User: A proline sits between a lysine and a leucine in a loop of the target, a KTSC domain-containing protein from the Rhizobium/Agrobacterium group. How does an antibody Fv meet that site?

Target sequence: MVASDAGENRRLELKPLKSTLIEAIAYDRDSRRLTVYFMDGHVGQFLHVPEGVVLGLELAASPGSFYVSEIRDKYERA

Starting Fv: VH: EVQLVESGGGLVQPGGSLRLSCAASGFYFSRYGMNWVRQAPGKGLEWVSYISADGSTTYYADSVKGRFTISRDNAKNSLYLQMNSLRAEDTAVYYCARDLYPAWYYSGPSAFWYWGQGTLVTVSS VL: DIVMTQSPLSLPVTPGEPASISCRSSQSLLDSDGYNNLDWYLQKPGQSPQLLIYLASKRASGVPDRFSGSGSGTDFTLKISRVEAEDVGVYYCMQTLTPPTFGQGTRLEIK

Backbone model:
């Protein structure tokens, strides 16, 4: 399989997470768009997410619990 | 929960064969490249082999090339290592390990995120 | 093959003090996209290895911030700002620019 140029050039921005719910996230700081890649294969995009919230998710002891409590229902979806 | 469970290790004579399995669960197995890494007793880690997510690309360490064959069955969420012409220096704990990135994101070599607990292969007369 | 050389091979440390482990590669690990293809692992006694740092400086999810990685090209360093008892084990660097190769390992022990 040939990786896309965008995917290869963005591997530093994809953050794999240790979670039973979330496989990885990608955050675009300029647009404040958070993409969440779920373990079941779904992809969610969230708009206007502050960087501080994304850092909170990355540092959480349970990223899945943090997502449910601080992200899932608090930001506009794309 | 992501789990990788190796099996098939045991005692075998030099020149013999053994087939290792790694059962994967808790993630989409077909999205990730997989690796075998071994560790001789009291020694460091040695990468053995790699297979891409769709199985189309394989790589081998020079020390095992021509003797070992990596394969996968994505329908069964299973990774395999066929080991032929075994030698005493193949004695090690064998780990299966999953790539950090899914193939749809990055298909090149990457770090090993999840590891099994290993299965011991002993090659001795 | 790219040869990975670690130093020191044995590192006794008093709890609470910093530790530093060096890894040198026989070829530059910097790829054409600007990534350093160098990862760090810890193998605690009796356990499988666990990823600490990837792409030279990125901390894996769940790894405490007292661990940091730095370096570029051929010279890389793993630092532990304050060693804790749970940090005991063998540390390995690994390159992924070509088929992977590991350093020899650095055994960190509490003295």
């Amino acid at each position: 399989m040939v990786a896309s140029d965008a995917g290869e050039n963005r591997r530093l921005e994809l953050k794999p997470l240790k979670s039973t719910l979330i496989e990885a996230i990608a955050y675009d700081r300029d647009s404040r768009r958070l993409t969440v890649y779920f373990m079941d294969g779904h992809v969610g995009q969230f708009l206007h997410v502050p960087e501080g919230v994304v850092l909170g998710l990355e540092l959480a002891a349970s990223p899945g619990s943090f997502y449910v409590s601080e992200i899932r229902d608090k930001y506009e979806r794309a | 929960e992501v789990q990788l469970v190796e099996s098939g290790g045991g005692l075998v004579q030099p020149g013999g064969s053994l087939r290792l399995s790694c059962a994967a669960s808790g993630f989409y197995f077909s999205r990730y490249g997989m690796n075998w890494v071994r560790q001789a007793p009291g020694k460091g880690l040695e990468w053995v082999s790699y297979i891409s997510a769709d199985g189309s690309t394989t790589y081998y360490a020079d020390s095992v090339k021509g003797r070992f064959t990596i394969s996968r069955d994505n329908a069964k969420n299973s990774l395999y290592l066929q080991m032929n012409s075994l030698r005493a220096e193949d004695t090690a704990v064998y780990y299966c390990a999953r790539d950090l990135y899914p193939a749809w994101y990055y298909s090149g070599p990457s770090a090993f995120w999840y590891w099994g607990q290993g299965t011991l292969v002993t090659v001795s007369s | 093959d790219i040869v990975m050389t670690q130093s020191p091979l044995s590192l006794p440390v008093t709890p609470g003090e910093p530790a530093s482990i060096s890894c040198r590669s026989s070829q530059s690990l910097l790829d054409s996209d600007g990534y350093n293809n160098l990862d760090w692992y810890l193998q605690k006694p009796g356990q499988s290895p666990q990823l600490l740092i990837y792409l030279a400086s990125k901390r894996a999810s769940g790894v405490p911030d007292r661990f940091s990685g730095s370096g570029s090209g051929t010279d890389f360093t793993l630092k532990i700002s304050r060693v804790e008892a749970e940090d005991v084990g063998v540390y390995y660097c690994m390159q992924t620019l070509t088929p992977p190769t590991f350093g020899q390992g650095t055994r960190l022990e509490i003295k």

Expert: That proline is P16, and heavy L100 and Y101 of CDR-H3 rest against it. Numbering is sequential along each chain, and residues labelled heavy or light are the antibody's. All structures and outcomes here are model predictions, untested by experiment. Each mutant is compared with the incumbent, the best design so far.

User: What happens with heavy Y101S and light L55F/K58P?

Expert: The modelled interface deteriorates. Serine gives up the ring that covers target L14 and P16, while proline constrains the CDR-L2 backbone. Neither light position has a steady target contact beforehand. The mutant has no reliable pose, so the cause stays open.

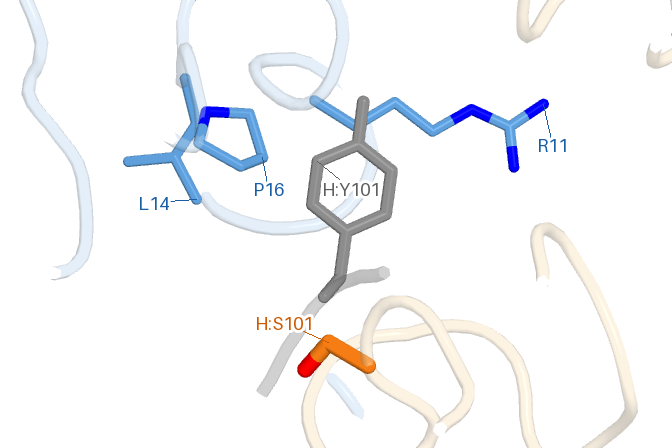
Heavy Y101S overlaid on the incumbent's pose near target R11, L14 and P16, with the old side chain gray, the new one orange and target residues blue. The close-ups each come from a single predicted structure, whose polar contacts are dashed; the description keeps to bonds found in a majority of the models.

User: And heavy Y101N/Y105Q with light D33Y?

Expert: Predicted affinity falls. Heavy Y105 lies against target R10 and L14 and hydrogen-bonds to the L14 backbone, so both tyrosines covering that leucine become smaller, polar amides. Lost nonpolar contact is plausible, but the pose is uncertain, and light D33, though without a steady partner, changes too.

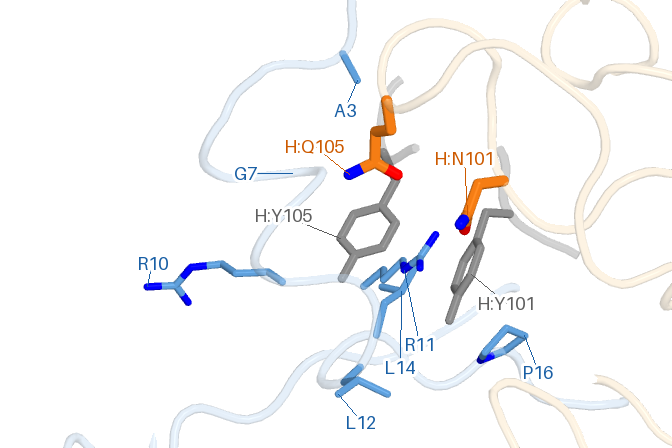
Heavy Y105Q/Y101N overlaid on the incumbent's pose near target R10, L14 and P16.

User: What about heavy Y28I with light Y35E/S61R?

Expert: This is expected to be a weaker binder. In the incumbent, heavy Y28 in CDR-H1 touches target D40 and hydrogen-bonds to its backbone, light Y35 leans on target R11, and light S61 meets target L17 and hydrogen-bonds to the K18 backbone. Arginine might crowd that spot or repel the lysine, though no dependable pose emerges to show it.

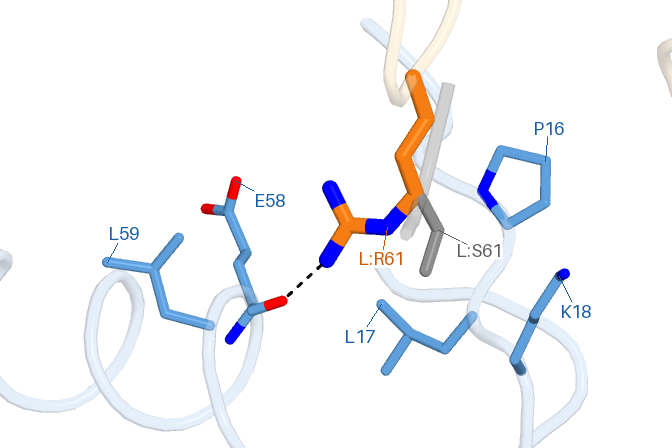
Light S61R with target P16, L17 and K18.

User: How does heavy Y101Q/Y106D with light Y54W fare?

Expert: The calculation disfavors it. Heavy Y106 only grazes target A3, and light Y54, a framework residue, brushes target L14, K15 and P16. Trading the heavy Y101 ring for glutamine removes a firmer contact, but the mutant cannot be placed well enough to separate these effects.

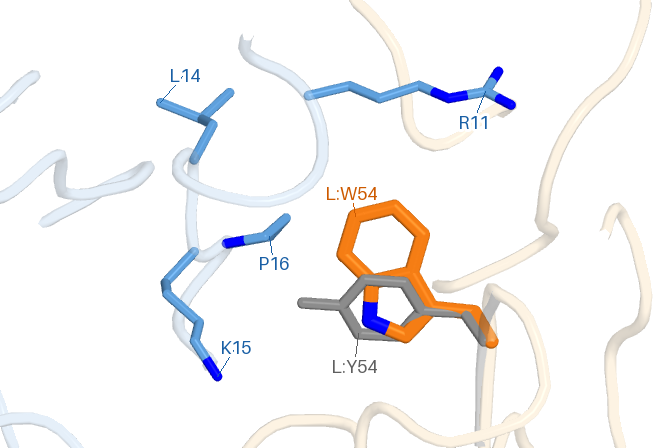
Light Y54W overlaid on the incumbent's pose near target L14, K15 and P16.

User: Suppose the edits are heavy Y32Q/S107G and light D31L.

Expert: Predicted affinity decreases, and the docking is unresolved. Heavy Y32 hydrogen-bonds to target E23, which a shorter glutamine may not reach. Heavy S107 just skims target M1 and light D31 has no regular partner, although glycine could also loosen CDR-H3.

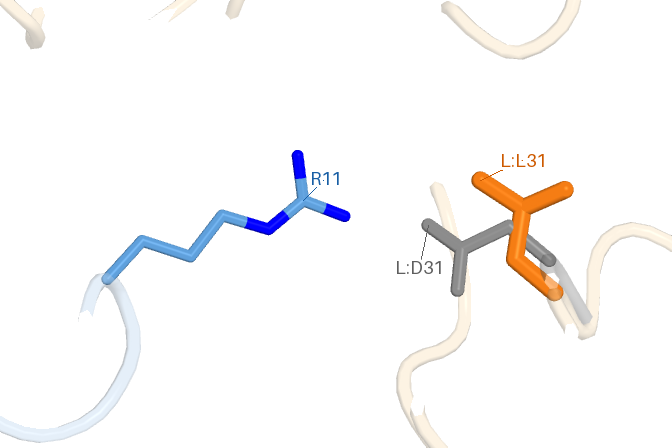
Light D31L overlaid on the incumbent's pose near target R11.

User: What comes of heavy Y28G/Y101Q with light Y54P?

Expert: The calculation disfavors this mutant, leaving its position in doubt. The edits strip away the heavy rings facing target D40 and the L14 and P16 patch, and put proline into the framework beside CDR-L2. Either lost contact or a distorted backbone could be responsible.

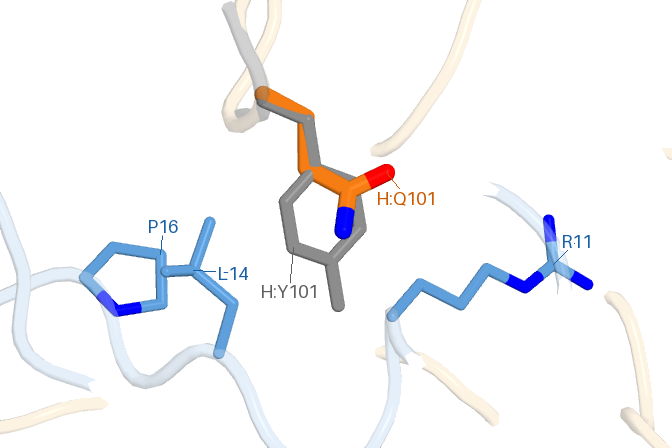
Heavy Y101Q overlaid on the incumbent's pose near target R11, L14 and P16.

User: And heavy Y28W/Y105N with light Y54K?

Expert: A weaker binder is expected. Tryptophan keeps a ring at heavy 28 but lacks the hydroxyl, asparagine offers target R10 and L14 much less surface, and the new light lysine would sit near target K15. With no trustworthy pose, these remain only possible costs.

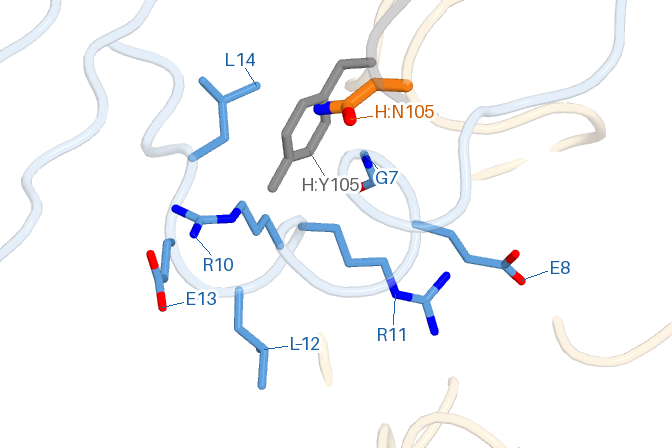
Heavy Y105N overlaid on the incumbent's pose near target R10, L12 and L14.

User: What does heavy Y106K with light K58F/S61W do?

Expert: The modelled interface deteriorates, with no settled arrangement. Heavy Y106 and light K58 contribute little direct contact in the incumbent. Light S61 sits right against target L17 and the K18 backbone, where tryptophan may be too bulky, though that edit is not isolated.

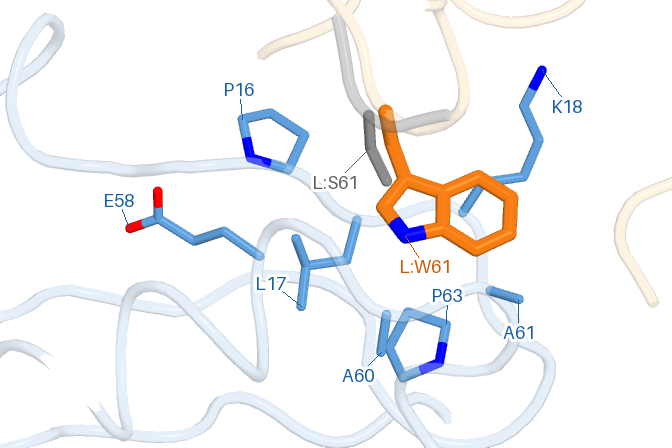
Light S61W overlaid on the incumbent's pose near target P16, L17 and K18.

User: How about heavy Y32F/Y101W/Y114S?

Expert: Predicted affinity falls. Phenylalanine lacks the hydroxyl that heavy Y32 offers target E23, tryptophan enlarges the ring over target L14 and P16, and serine replaces a tyrosine that lightly touches target K18. The pose is too uncertain to say which matters.

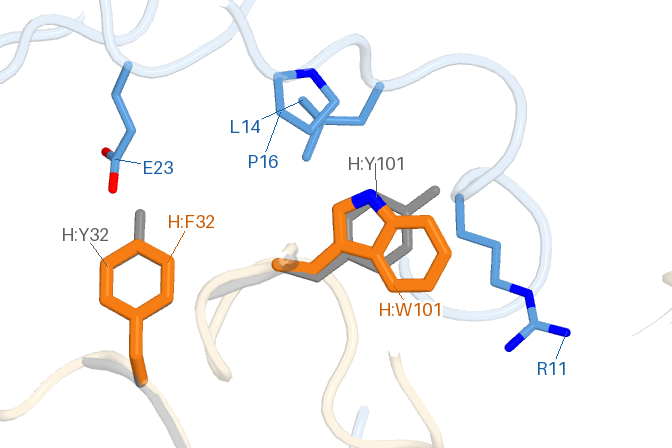
Heavy Y101W/Y32F overlaid on the incumbent's pose near target L14, P16 and E23.

User: What about heavy Y105D alone?

Expert: Predicted affinity decreases, and here a single edit is responsible. Aspartate might seem a good partner for target R10, yet it yields no convincing pose. The likely inference is that the tyrosine's broad contact with R10 and L14 matters more than a complementary charge, which also fits the glutamine and asparagine mutants.

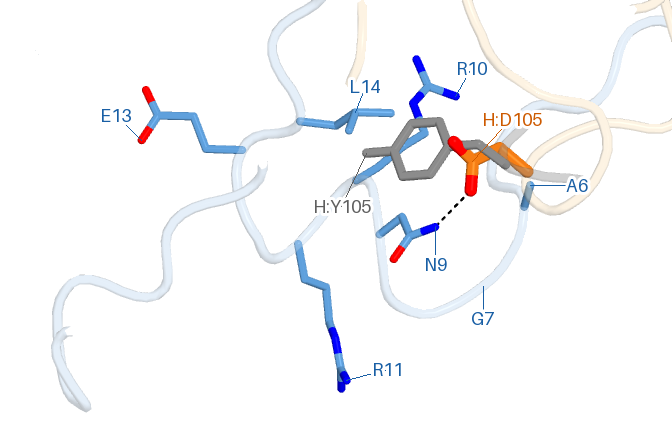
Heavy Y105D with target R10, R11 and L14.

User: And heavy Y32K/Y101D with light S61E?

Expert: This one is disfavored by the calculation. Lysine could in principle pair with target E23, and glutamate with target K18, but the model finds no firm pose to support either. Aspartate also brings a charge to the nonpolar L14 and P16 patch, which may be costly.

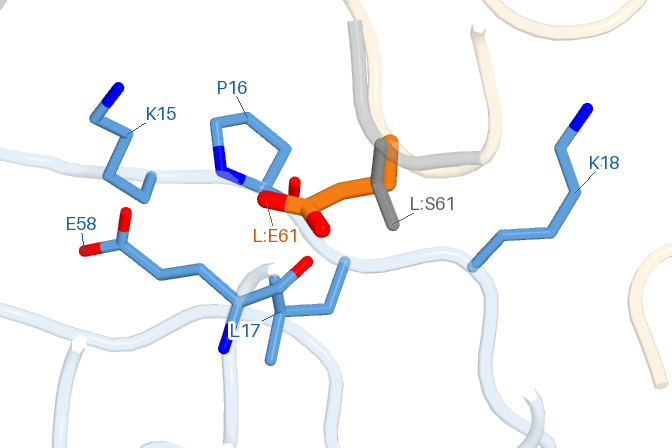
Light S61E overlaid on the incumbent's pose near target K15, L17 and K18.

User: What happens with heavy Y101F alone?

Expert: Predicted affinity rises sharply, and this mutant becomes the incumbent. The ring still covers target L14 and P16, having shed only its hydroxyl. Elsewhere, heavy W104 gains contact with target L14, and light D33 forms a salt bridge with target R10. A fully nonpolar ring of this size probably suits the patch and lets neighboring loops settle, consistent with the poorer showing of mutants carrying polar residues or tryptophan here.

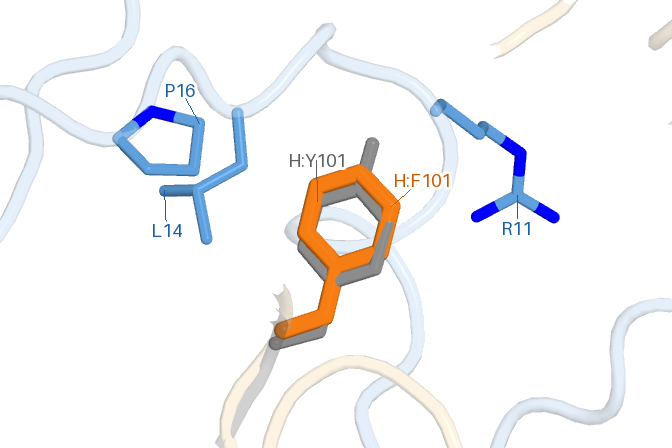
Heavy Y101F with target R11, L14 and P16.

User: On that background, what do heavy Y28R/W113F and light D33E do?

Expert: The modelled interface improves, so all three are carried forward. Heavy Y28 lies against target M39 and D40 in the previous incumbent; arginine instead forms a salt bridge with target E23, while heavy R31 loses its own bridge to that glutamate. Heavy W113 touches target K18, whereas the smaller phenylalanine reaches P16 and L17 as well. Light E33 keeps the bridge to target R10. A closer fit along the loop may help, but no edit can be credited separately.

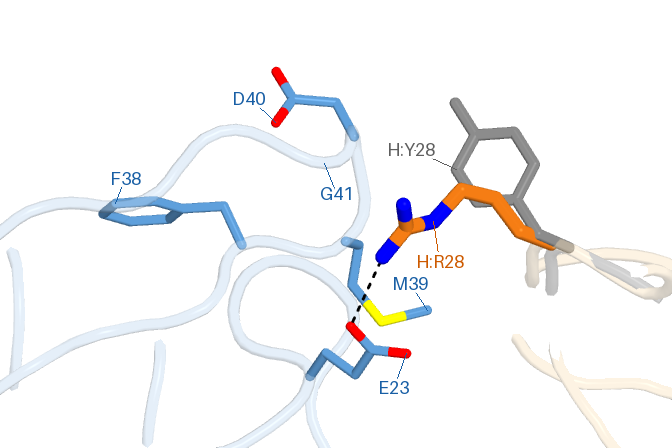
Heavy Y28R with target E23, M39 and D40.

User: What about adding heavy Y106W and light Y54W/A60Q?

Expert: This is expected to be a much weaker binder. The original residues make only glancing contacts: heavy Y106 with target R10, light Y54 with target L14 through P16, and light A60 with target K15. Every replacement is larger, so crowding is conceivable, but these contacts do not explain so large a drop, and no reliable pose remains.

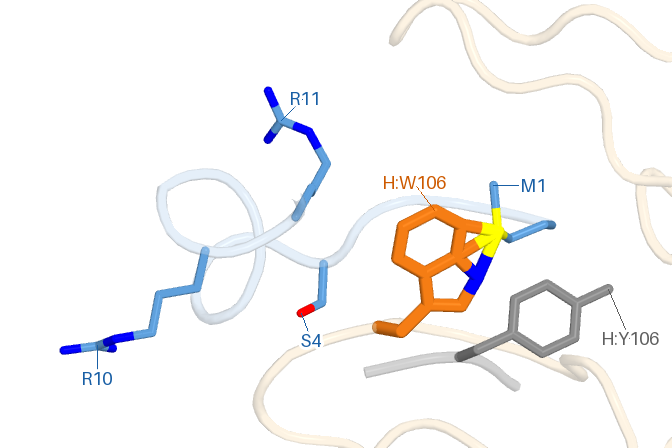
Heavy Y106W with target S4, R10 and R11.

User: And heavy Y32R/Y114L with light Y35N?

Expert: Predicted affinity falls steeply, and the mutant's placement is unclear. In the incumbent, heavy Y32 hydrogen-bonds to target E23, heavy Y114 rests on target K18, and light Y35 lies against target R10. Aromatic rings suit long, positively charged side chains, so losing them may hurt, and the new arginine might compete with heavy R28 for E23.

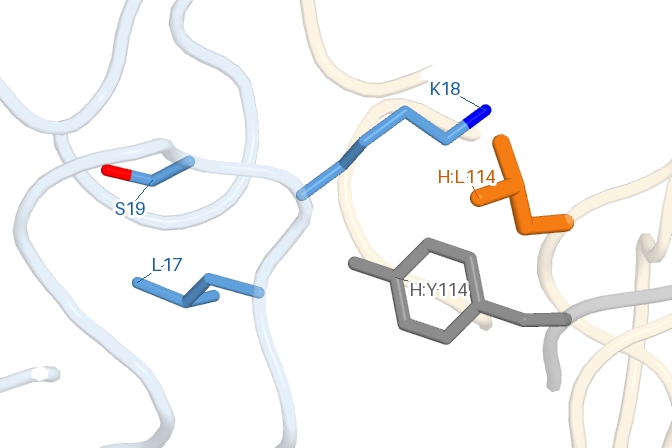
Heavy Y114L with target L17, K18 and S19.

User: Which design comes out best overall?

Expert: The one carrying heavy Y28R/Y101F/W113F and light D33E. It is predicted to bind far more strongly than the start, with moderate confidence in the modelled interface.

Final Fv: VH: EVQLVESGGGLVQPGGSLRLSCAASGFRFSRYGMNWVRQAPGKGLEWVSYISADGSTTYYADSVKGRFTISRDNAKNSLYLQMNSLRAEDTAVYYCARDLFPAWYYSGPSAFFYWGQGTLVTVSS VL: DIVMTQSPLSLPVTPGEPASISCRSSQSLLDSEGYNNLDWYLQKPGQSPQLLIYLASKRASGVPDRFSGSGSGTDFTLKISRVEAEDVGVYYCMQTLTPPTFGQGTRLEIK

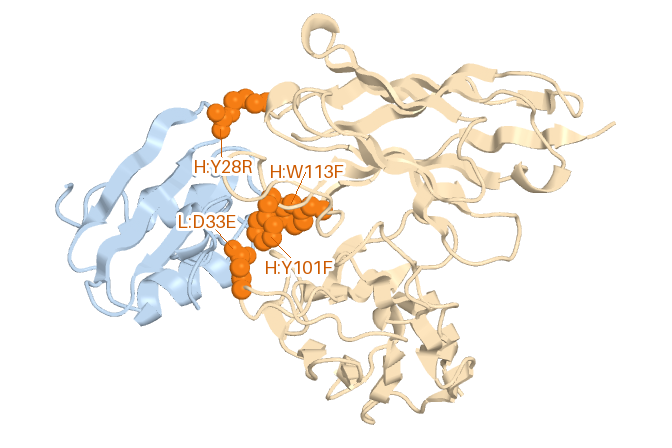
The whole final complex, with the target pale blue, the binder pale orange and side chains that differ from the start as orange spheres.

User: So what does this target want from a binder?

Expert: The predictions favor nonpolar and aromatic cover for the target loop from L14 to K18. The clearest evidence is for phenylalanine at heavy 101, over L14 and P16, and for keeping tyrosine at heavy 105, which touches R10 and L14 and hydrogen-bonds to the L12 and L14 backbone. Heavy L100, P102, W104, F113 and Y114 extend that cover, with W104 also reaching target N9 and Y37.

Around it, the favored design supplies polar partners: heavy R28 and Y32 for target E23, light E33 with the Y35 ring for target R10, and light K58 for target E13. The light R59 backbone hydrogen-bonds to target K15, and the small light S61 to the K18 backbone.

The calculations argue against aspartate at heavy 105. More tentatively, since these edits only come in combination, they disfavor other small polar residues there, polar residues or tryptophan at heavy 101, replacing heavy Y32 or light Y35 or Y54, and putting bulk or charge at light 61.